# A nanobody against very short patch repair endonuclease

The target is the very short patch repair endonuclease of Pseudomonadota.

Target sequence: MRGLPGSPDLVFPKPRAVVFVHGCFWHRHEGCRYTTTPRTNEDFWRQKFQGNVARDRRHAEMLHALGWRVAVVWECALKHSVEETAQAVEEWLHGDEDVLVIGQSID

Starting nanobody, numbered sequentially along the chain: QVQLVESGGGLVQPGGSLRLSCAASRSISSIDRMGWYRQAPGKERESVASHRGGFIFYYADSVKGRFTISRDNAKNTVYLQMNSLKPEDTAVYYCTTYIKSTGETSWGQGTQVTVSS

All structures and binding effects described here are computed predictions, and however plausible, none has been measured.

## CDR2 and the target's strand

The first mutant combines H51Y and F55Y in the binder's CDR2. H51 has no lasting contact with the target, while F55 rests against the target's H80 and I102 and forms a backbone hydrogen bond with G103. The mutant is predicted to bind far more weakly. It cannot be placed reliably on the target, so contacts offer no explanation.

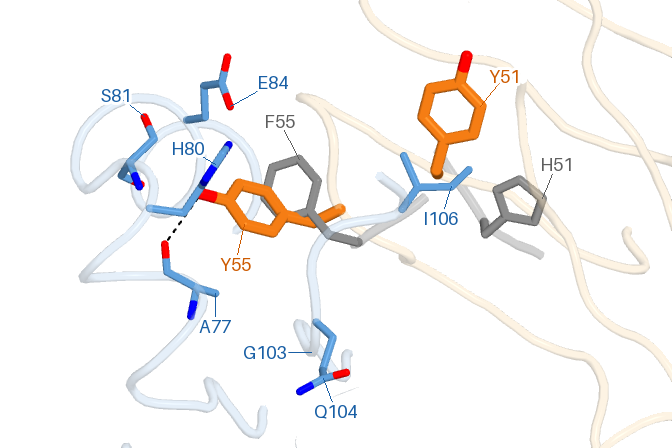
F55Y and H51Y near the target's H80, G103 and I106, with old side chains in gray, new ones in orange and target residues in blue. Dashes in these pictures mark polar contacts in a single prediction; the description keeps to bonds found in a majority of the models.

F55W enlarges the ring beside the target's H80, and I56P replaces a side chain that touches A88 in a target helix. Predicted binding is much weaker than for the starting design, and the pose is uncertain. Proline restricts the backbone and lacks an amide hydrogen, which may disturb a segment that pairs with the target through its backbone.

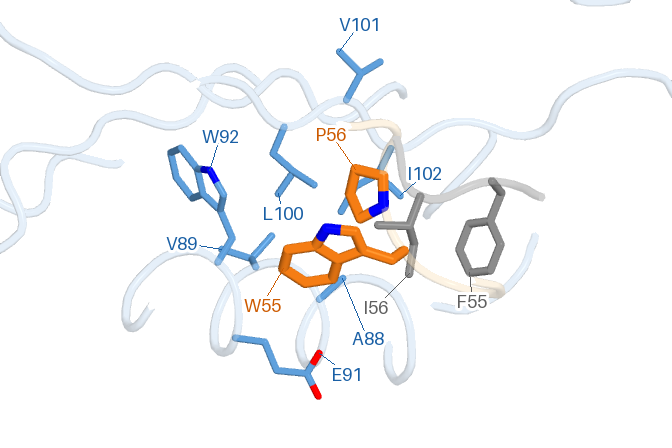
F55W and I56P laid onto the earlier design's pose, near the target's A88, W92 and I102.

The next mutant carries F55K, I56M, F57M and Y58L. The binder's F57 lies against V101 in the target's strand and bonds to its backbone, while Y58 meets the target's W92, E97 and L100. This mutant is also predicted to bind far more weakly, with no dependable pose. Removing so much aromatic surface at once may be the cause.

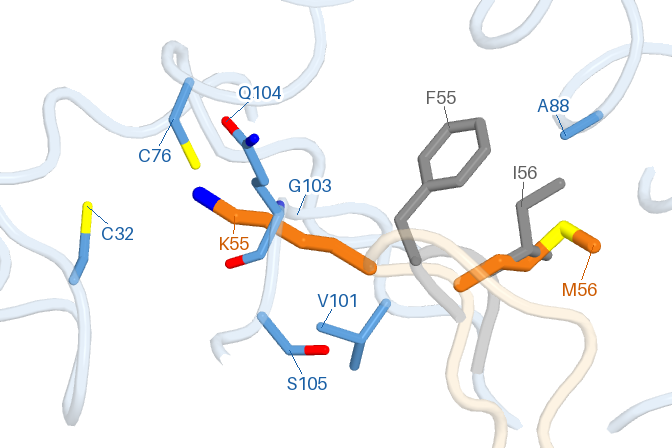
F55K and I56M laid onto the earlier design's pose, near the target's A88, V101 and G103.

R52L, F55L, F57Y and Y59W come together. Flanking the two phenylalanines, the binder's R52 forms a salt bridge with the target's E91, and Y59 touches V101 and bonds to the backbone of V99. Binding is predicted to be much weaker, and the binder's position is unresolved. Leucine cannot form the salt bridge, though the other mutations may contribute.

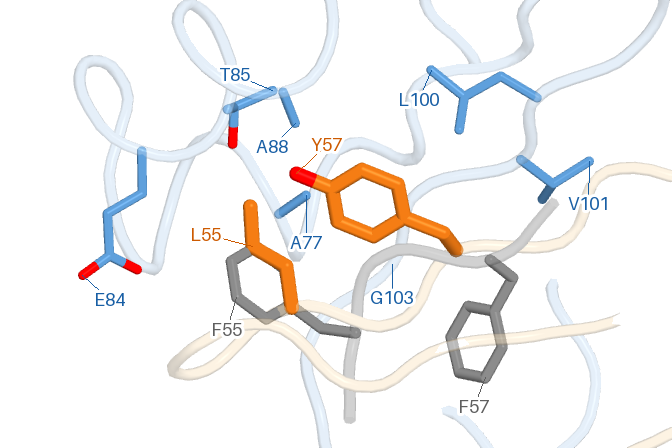
F55L and F57Y near the target's E84, A88 and V101.

F55Y and F57M alter the rings that meet the target's H80 and I102, and its V101, respectively. The pair is predicted to bind more weakly. Both backbone hydrogen bonds survive, and M57 still touches V101. Y55 even adds contact with the target's A77 and G103 and a hydrogen bond to E84. The contacts do not explain the loss, a reminder that extra interactions need not improve a design.

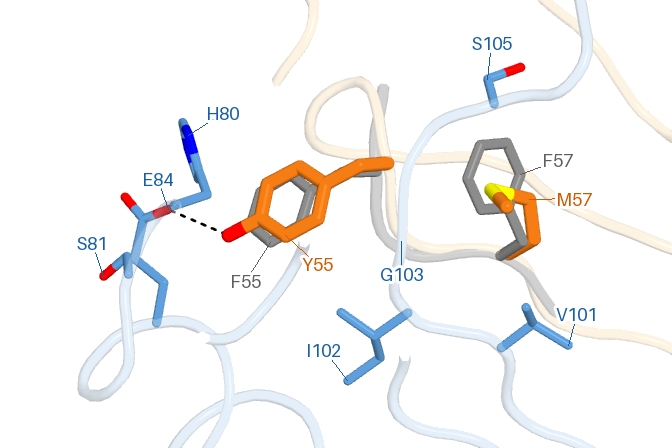
F55Y and F57M near the target's H80, E84, V101 and I102.

## CDR2 and the target's C-terminal loop

G54T and I56V are made on the starting design, where G54 only grazes the target's S105 and I56 touches A88. This mutant is predicted to bind more tightly and becomes the best design so far, with both mutations carried forward.

T54 rests against the target's S105 and forms a backbone hydrogen bond with I106. The smaller V56 keeps the A88 contact, although the binder's F55 loses touch with I102. The binder's H51, F57 and R71 now all meet I106. A better hold on the target's terminal loop is the likely reason for the gain, but neither mutation is tested alone.

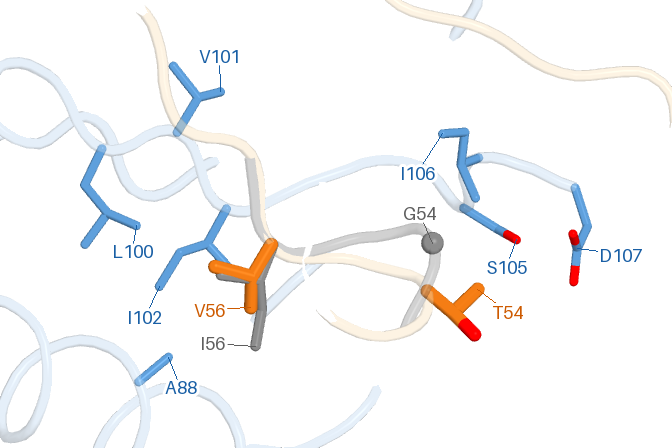
I56V and G54T near the target's A88, S105 and I106.

H51M, R52K, F55L and Y59F follow. In the best design so far, these positions meet the target's I106, E91, H80 and S105, and V99 and V101, in that order. The mutant is predicted to bind more weakly. K52 keeps the salt bridge, and L55 and F59 keep their backbone bonds. However, M51 has no stable contact, and the binder's F57 and R71 also let go of I106. Uncovering that hydrophobic side chain plausibly accounts for the loss.

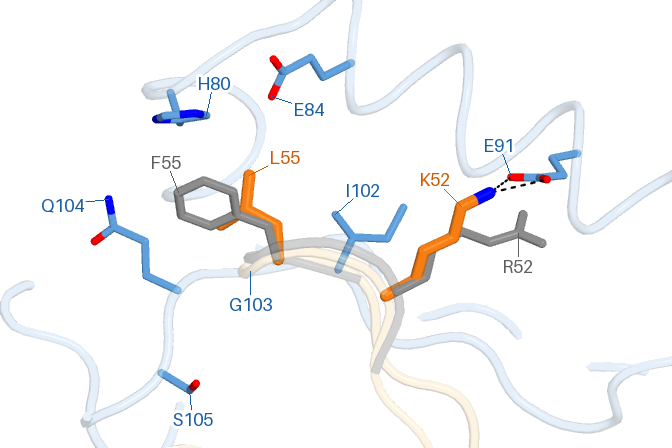
F55L and R52K near the target's H80, E91 and G103.

F55L, V56L, F57Y and Y58F change a continuous stretch that runs from the target's H80 and S105, past A88, V101 and I106, to W92, E97 and L100. The prediction is for far weaker binding, without a trustworthy pose. Each substitution looks conservative, but leucine may crowd position 56, and phenylalanine removes a hydroxyl from a site that includes the acidic E97.

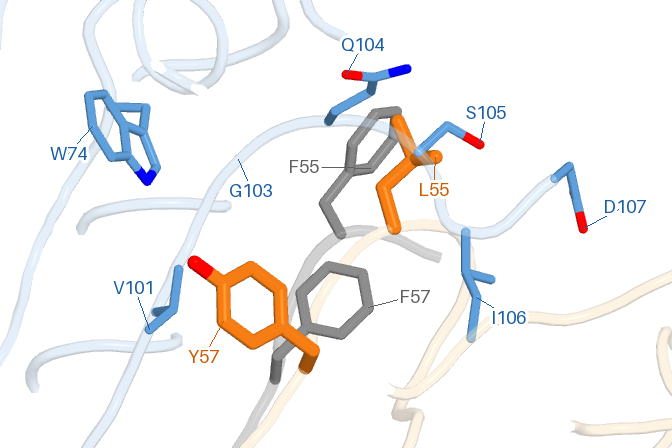
F57Y and F55L laid onto the earlier design's pose, near the target's V101, Q104 and I106.

The next combination is H51Y, F55Y, F57M and Y59F. Beforehand, the binder's H51 touches I106, F55 touches H80 and S105, F57 spans V101, Q104 and I106, and Y59 lies against V101. The mutant is predicted to bind more tightly. It becomes the best design so far, adding all four mutations to G54T and I56V.

Y55, M57 and F59 preserve the backbone bonds to the target's G103, V101 and V99. Y55 now lies against G103 and S105, and M57 against Q104 and I106, while side-chain packing against V101 is lost. Y51 touches I106, as does the binder's framework residue I69, so fuller burial of I106 may explain the gain. H51Y, F55Y and F57M all appeared in mutants of the starting design with weaker predicted binding. Their value may depend on T54 and V56, or on this particular combination.

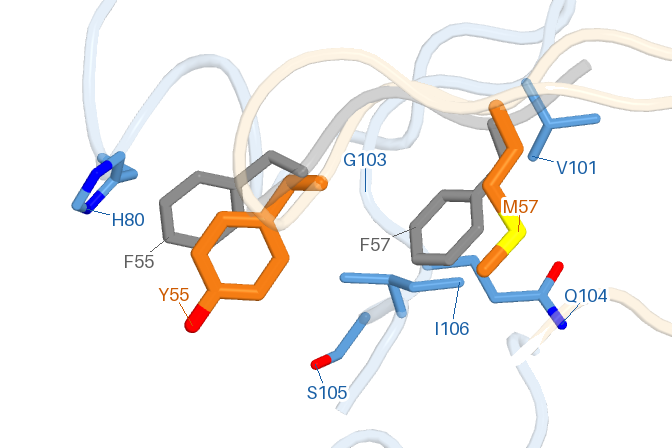
F57M and F55Y near the target's V101, G103, S105 and I106.

## The acidic residues and the ends of the paired strand

S50K, R52H, T54I and Y55K are tried together. The binder's S50 brushes the target's E97, R52 pairs with E91, T54 bonds to the backbone of I106, and Y55 meets G103 and S105. Far weaker binding is predicted, and no clear pose emerges. Histidine is shorter than arginine and mostly neutral, so it probably serves E91 poorly. Adding lysines nearby does not rescue the mutant.

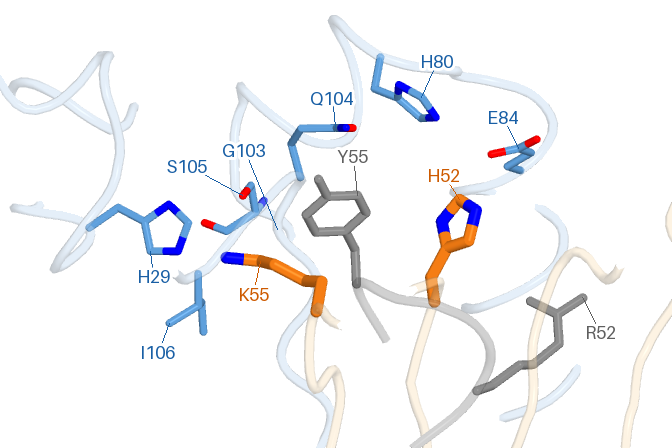
Y55K and R52H near the target's H80, E84 and G103.

Y55W and Y58D replace the tyrosine beside the target's G103 and S105 and the one against W92, E97 and L100. The mutant is predicted to bind much more weakly and has no settled placement. Aspartate would remove the ring from a largely hydrophobic patch and put a negative charge near E97, although the bulk of W55 could also matter.

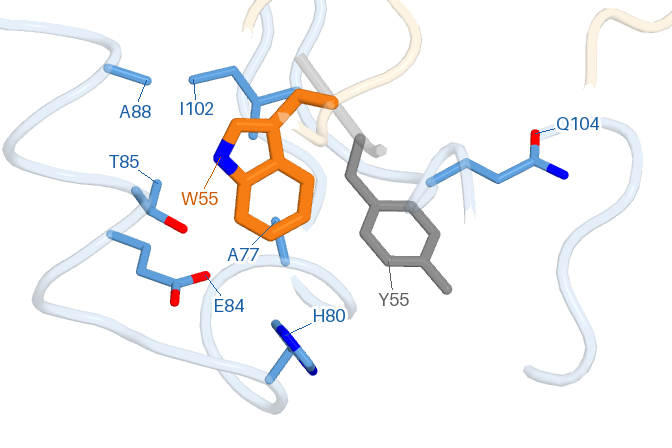
Y55W near the target's H80, E84 and I102.

G53Y and T54Y introduce large rings where the binder's G53 only skims the target's I106 and T54 bonds to its backbone. Predicted binding falls sharply, and the pose is unreliable. There may be too little room beside the target's loop, or the binder's turn may need the flexibility of glycine at 53.

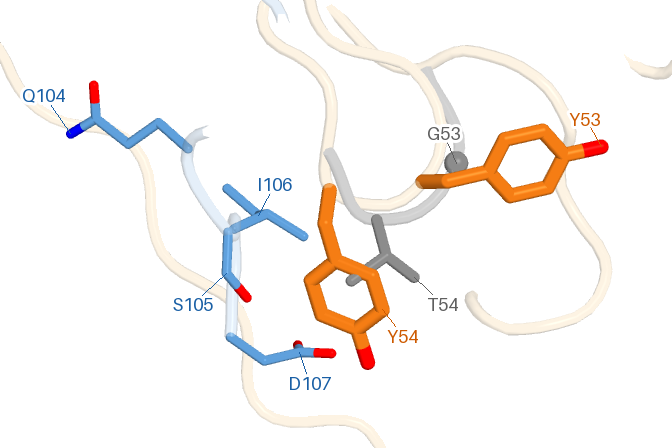
T54Y and G53Y laid onto the earlier design's pose, near the target's S105, I106 and D107.

## The hydrophobic contacts on either side of the strand

Y51H restores the original histidine where tyrosine touches the target's I106, and V56L enlarges a residue that now sits against A88 and I102. This pair is predicted to bind far more weakly, with no well-defined complex. Histidine was already present in the G54T and I56V design, which casts suspicion on leucine, though the background differs. Valine and isoleucine branch close to the backbone and favor extended strands, which may suit position 56.

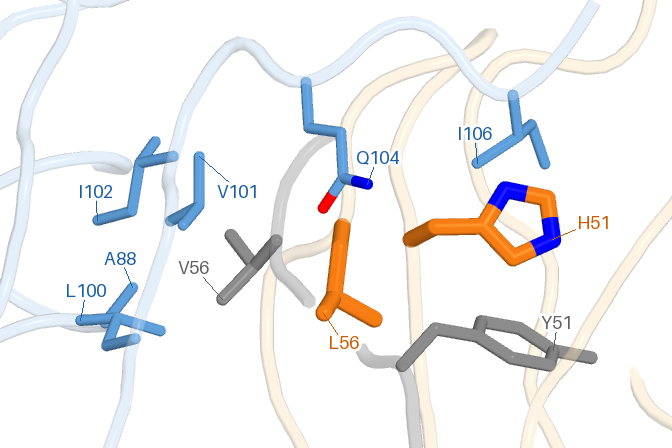
V56L and Y51H near the target's A88, I102 and I106.

M57I changes the residue that bonds to the target's V101 and touches Q104 and I106, while Y58W enlarges the ring against W92, E97 and L100. Much weaker binding is predicted, and the placement is doubtful. Isoleucine lacks methionine's flexible reach, and tryptophan may not fit the space that tyrosine fills. The two effects cannot be separated.

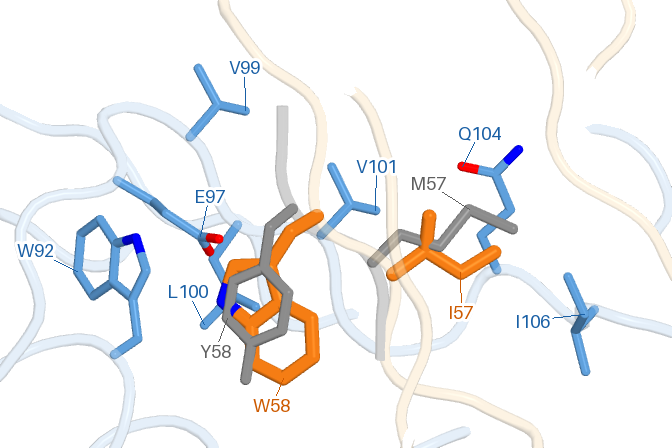
M57I and Y58W near the target's W92, L100, V101 and I106.

R33L removes the CDR1 arginine that forms a salt bridge with the target's E97, and Y51Q replaces the ring against I106. The mutant is predicted to bind far more weakly and finds no convincing pose. Losing a charge pair and putting a polar amide beside a hydrophobic residue are both plausible causes.

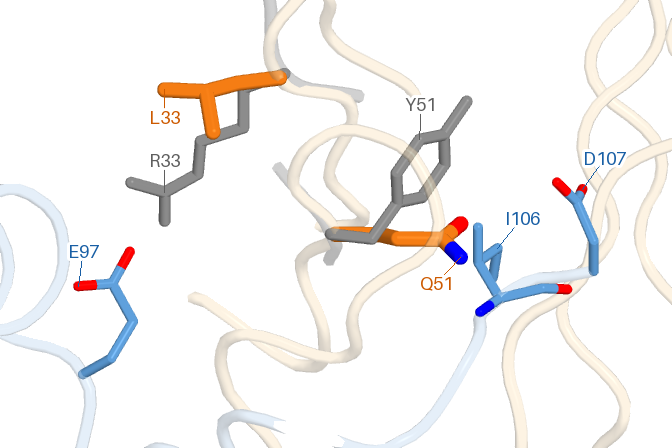
R33L and Y51Q laid onto the earlier design's pose, near the target's E97 and I106.

V56P, M57G and Y58W are combined with K100R in CDR3. The CDR2 residues contact the target's A88 and I102, its V101, Q104 and I106, and its W92, E97 and L100, respectively. The binder's K100 only just reaches Q87 and E91. Binding is predicted to be far weaker, again without a reliable pose. Proline followed by glycine tends to form a turn, which would probably disrupt pairing with the target's strand.

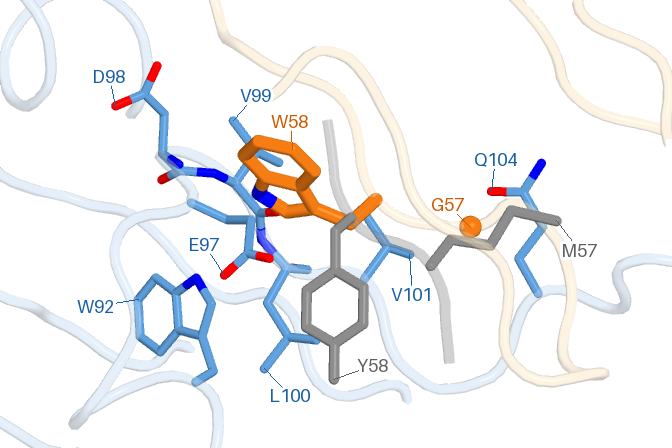
Y58W and M57G near the target's W92, E97, L100 and V101.

## The interface as a whole

The best design overall carries H51Y, G54T, F55Y, I56V, F57M and Y59F. It is predicted to bind far more tightly than the starting nanobody, and its modelled interface is moderately confident.

Final sequence: QVQLVESGGGLVQPGGSLRLSCAASRSISSIDRMGWYRQAPGKERESVASYRGTYVMYFADSVKGRFTISRDNAKNTVYLQMNSLKPEDTAVYYCTTYIKSTGETSWGQGTQVTVSS

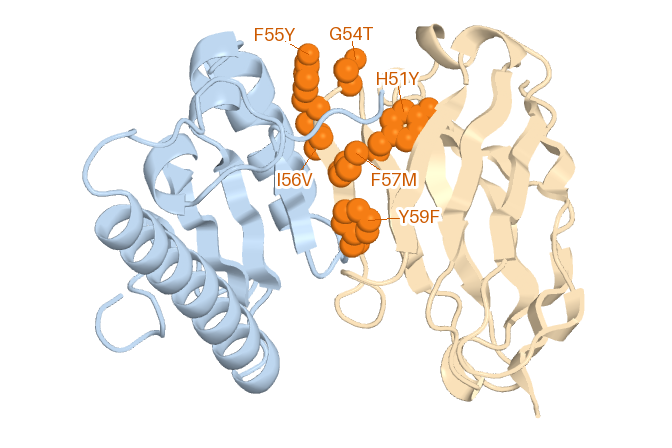
The final complex, with the target in pale blue, the binder in pale orange and the side chains that differ from the start as orange spheres.

The predictions favor a CDR2 that runs along the target's strand and terminal loop, with binder positions 59, 57, 55 and 54 forming backbone hydrogen bonds to V99, V101, G103 and I106. The preferred side chains are phenylalanine at 59, flexible methionine at 57, tyrosine at 55 and compact threonine at 54, though they are supported only in combination. The binder's Y51, M57, I69 and R71 gather around the target's I106. On the helix side, the predictions favor a small branched residue at 56 against A88 and I102, and tyrosine at 58 against W92, E97 and L100.

Positive side chains suit the acidic surroundings, with the binder's R33, R52 and R71 pairing with the target's E97, E91 and D107. In the framework, the binder's D61 hydrogen-bonds to the target's H64 and D98, and its K64 rests against V99.

The predictions argue against proline or longer side chains at 56, tryptophan or lysine at 55, large rings at 53 and 54, any tested replacement of Y58, and loss of the charge at 33 or 52. Each of these changes came with others, so they are cautions rather than isolated effects. Above all, the modelled interface favors keeping the backbone pairing intact and the target's I106 covered.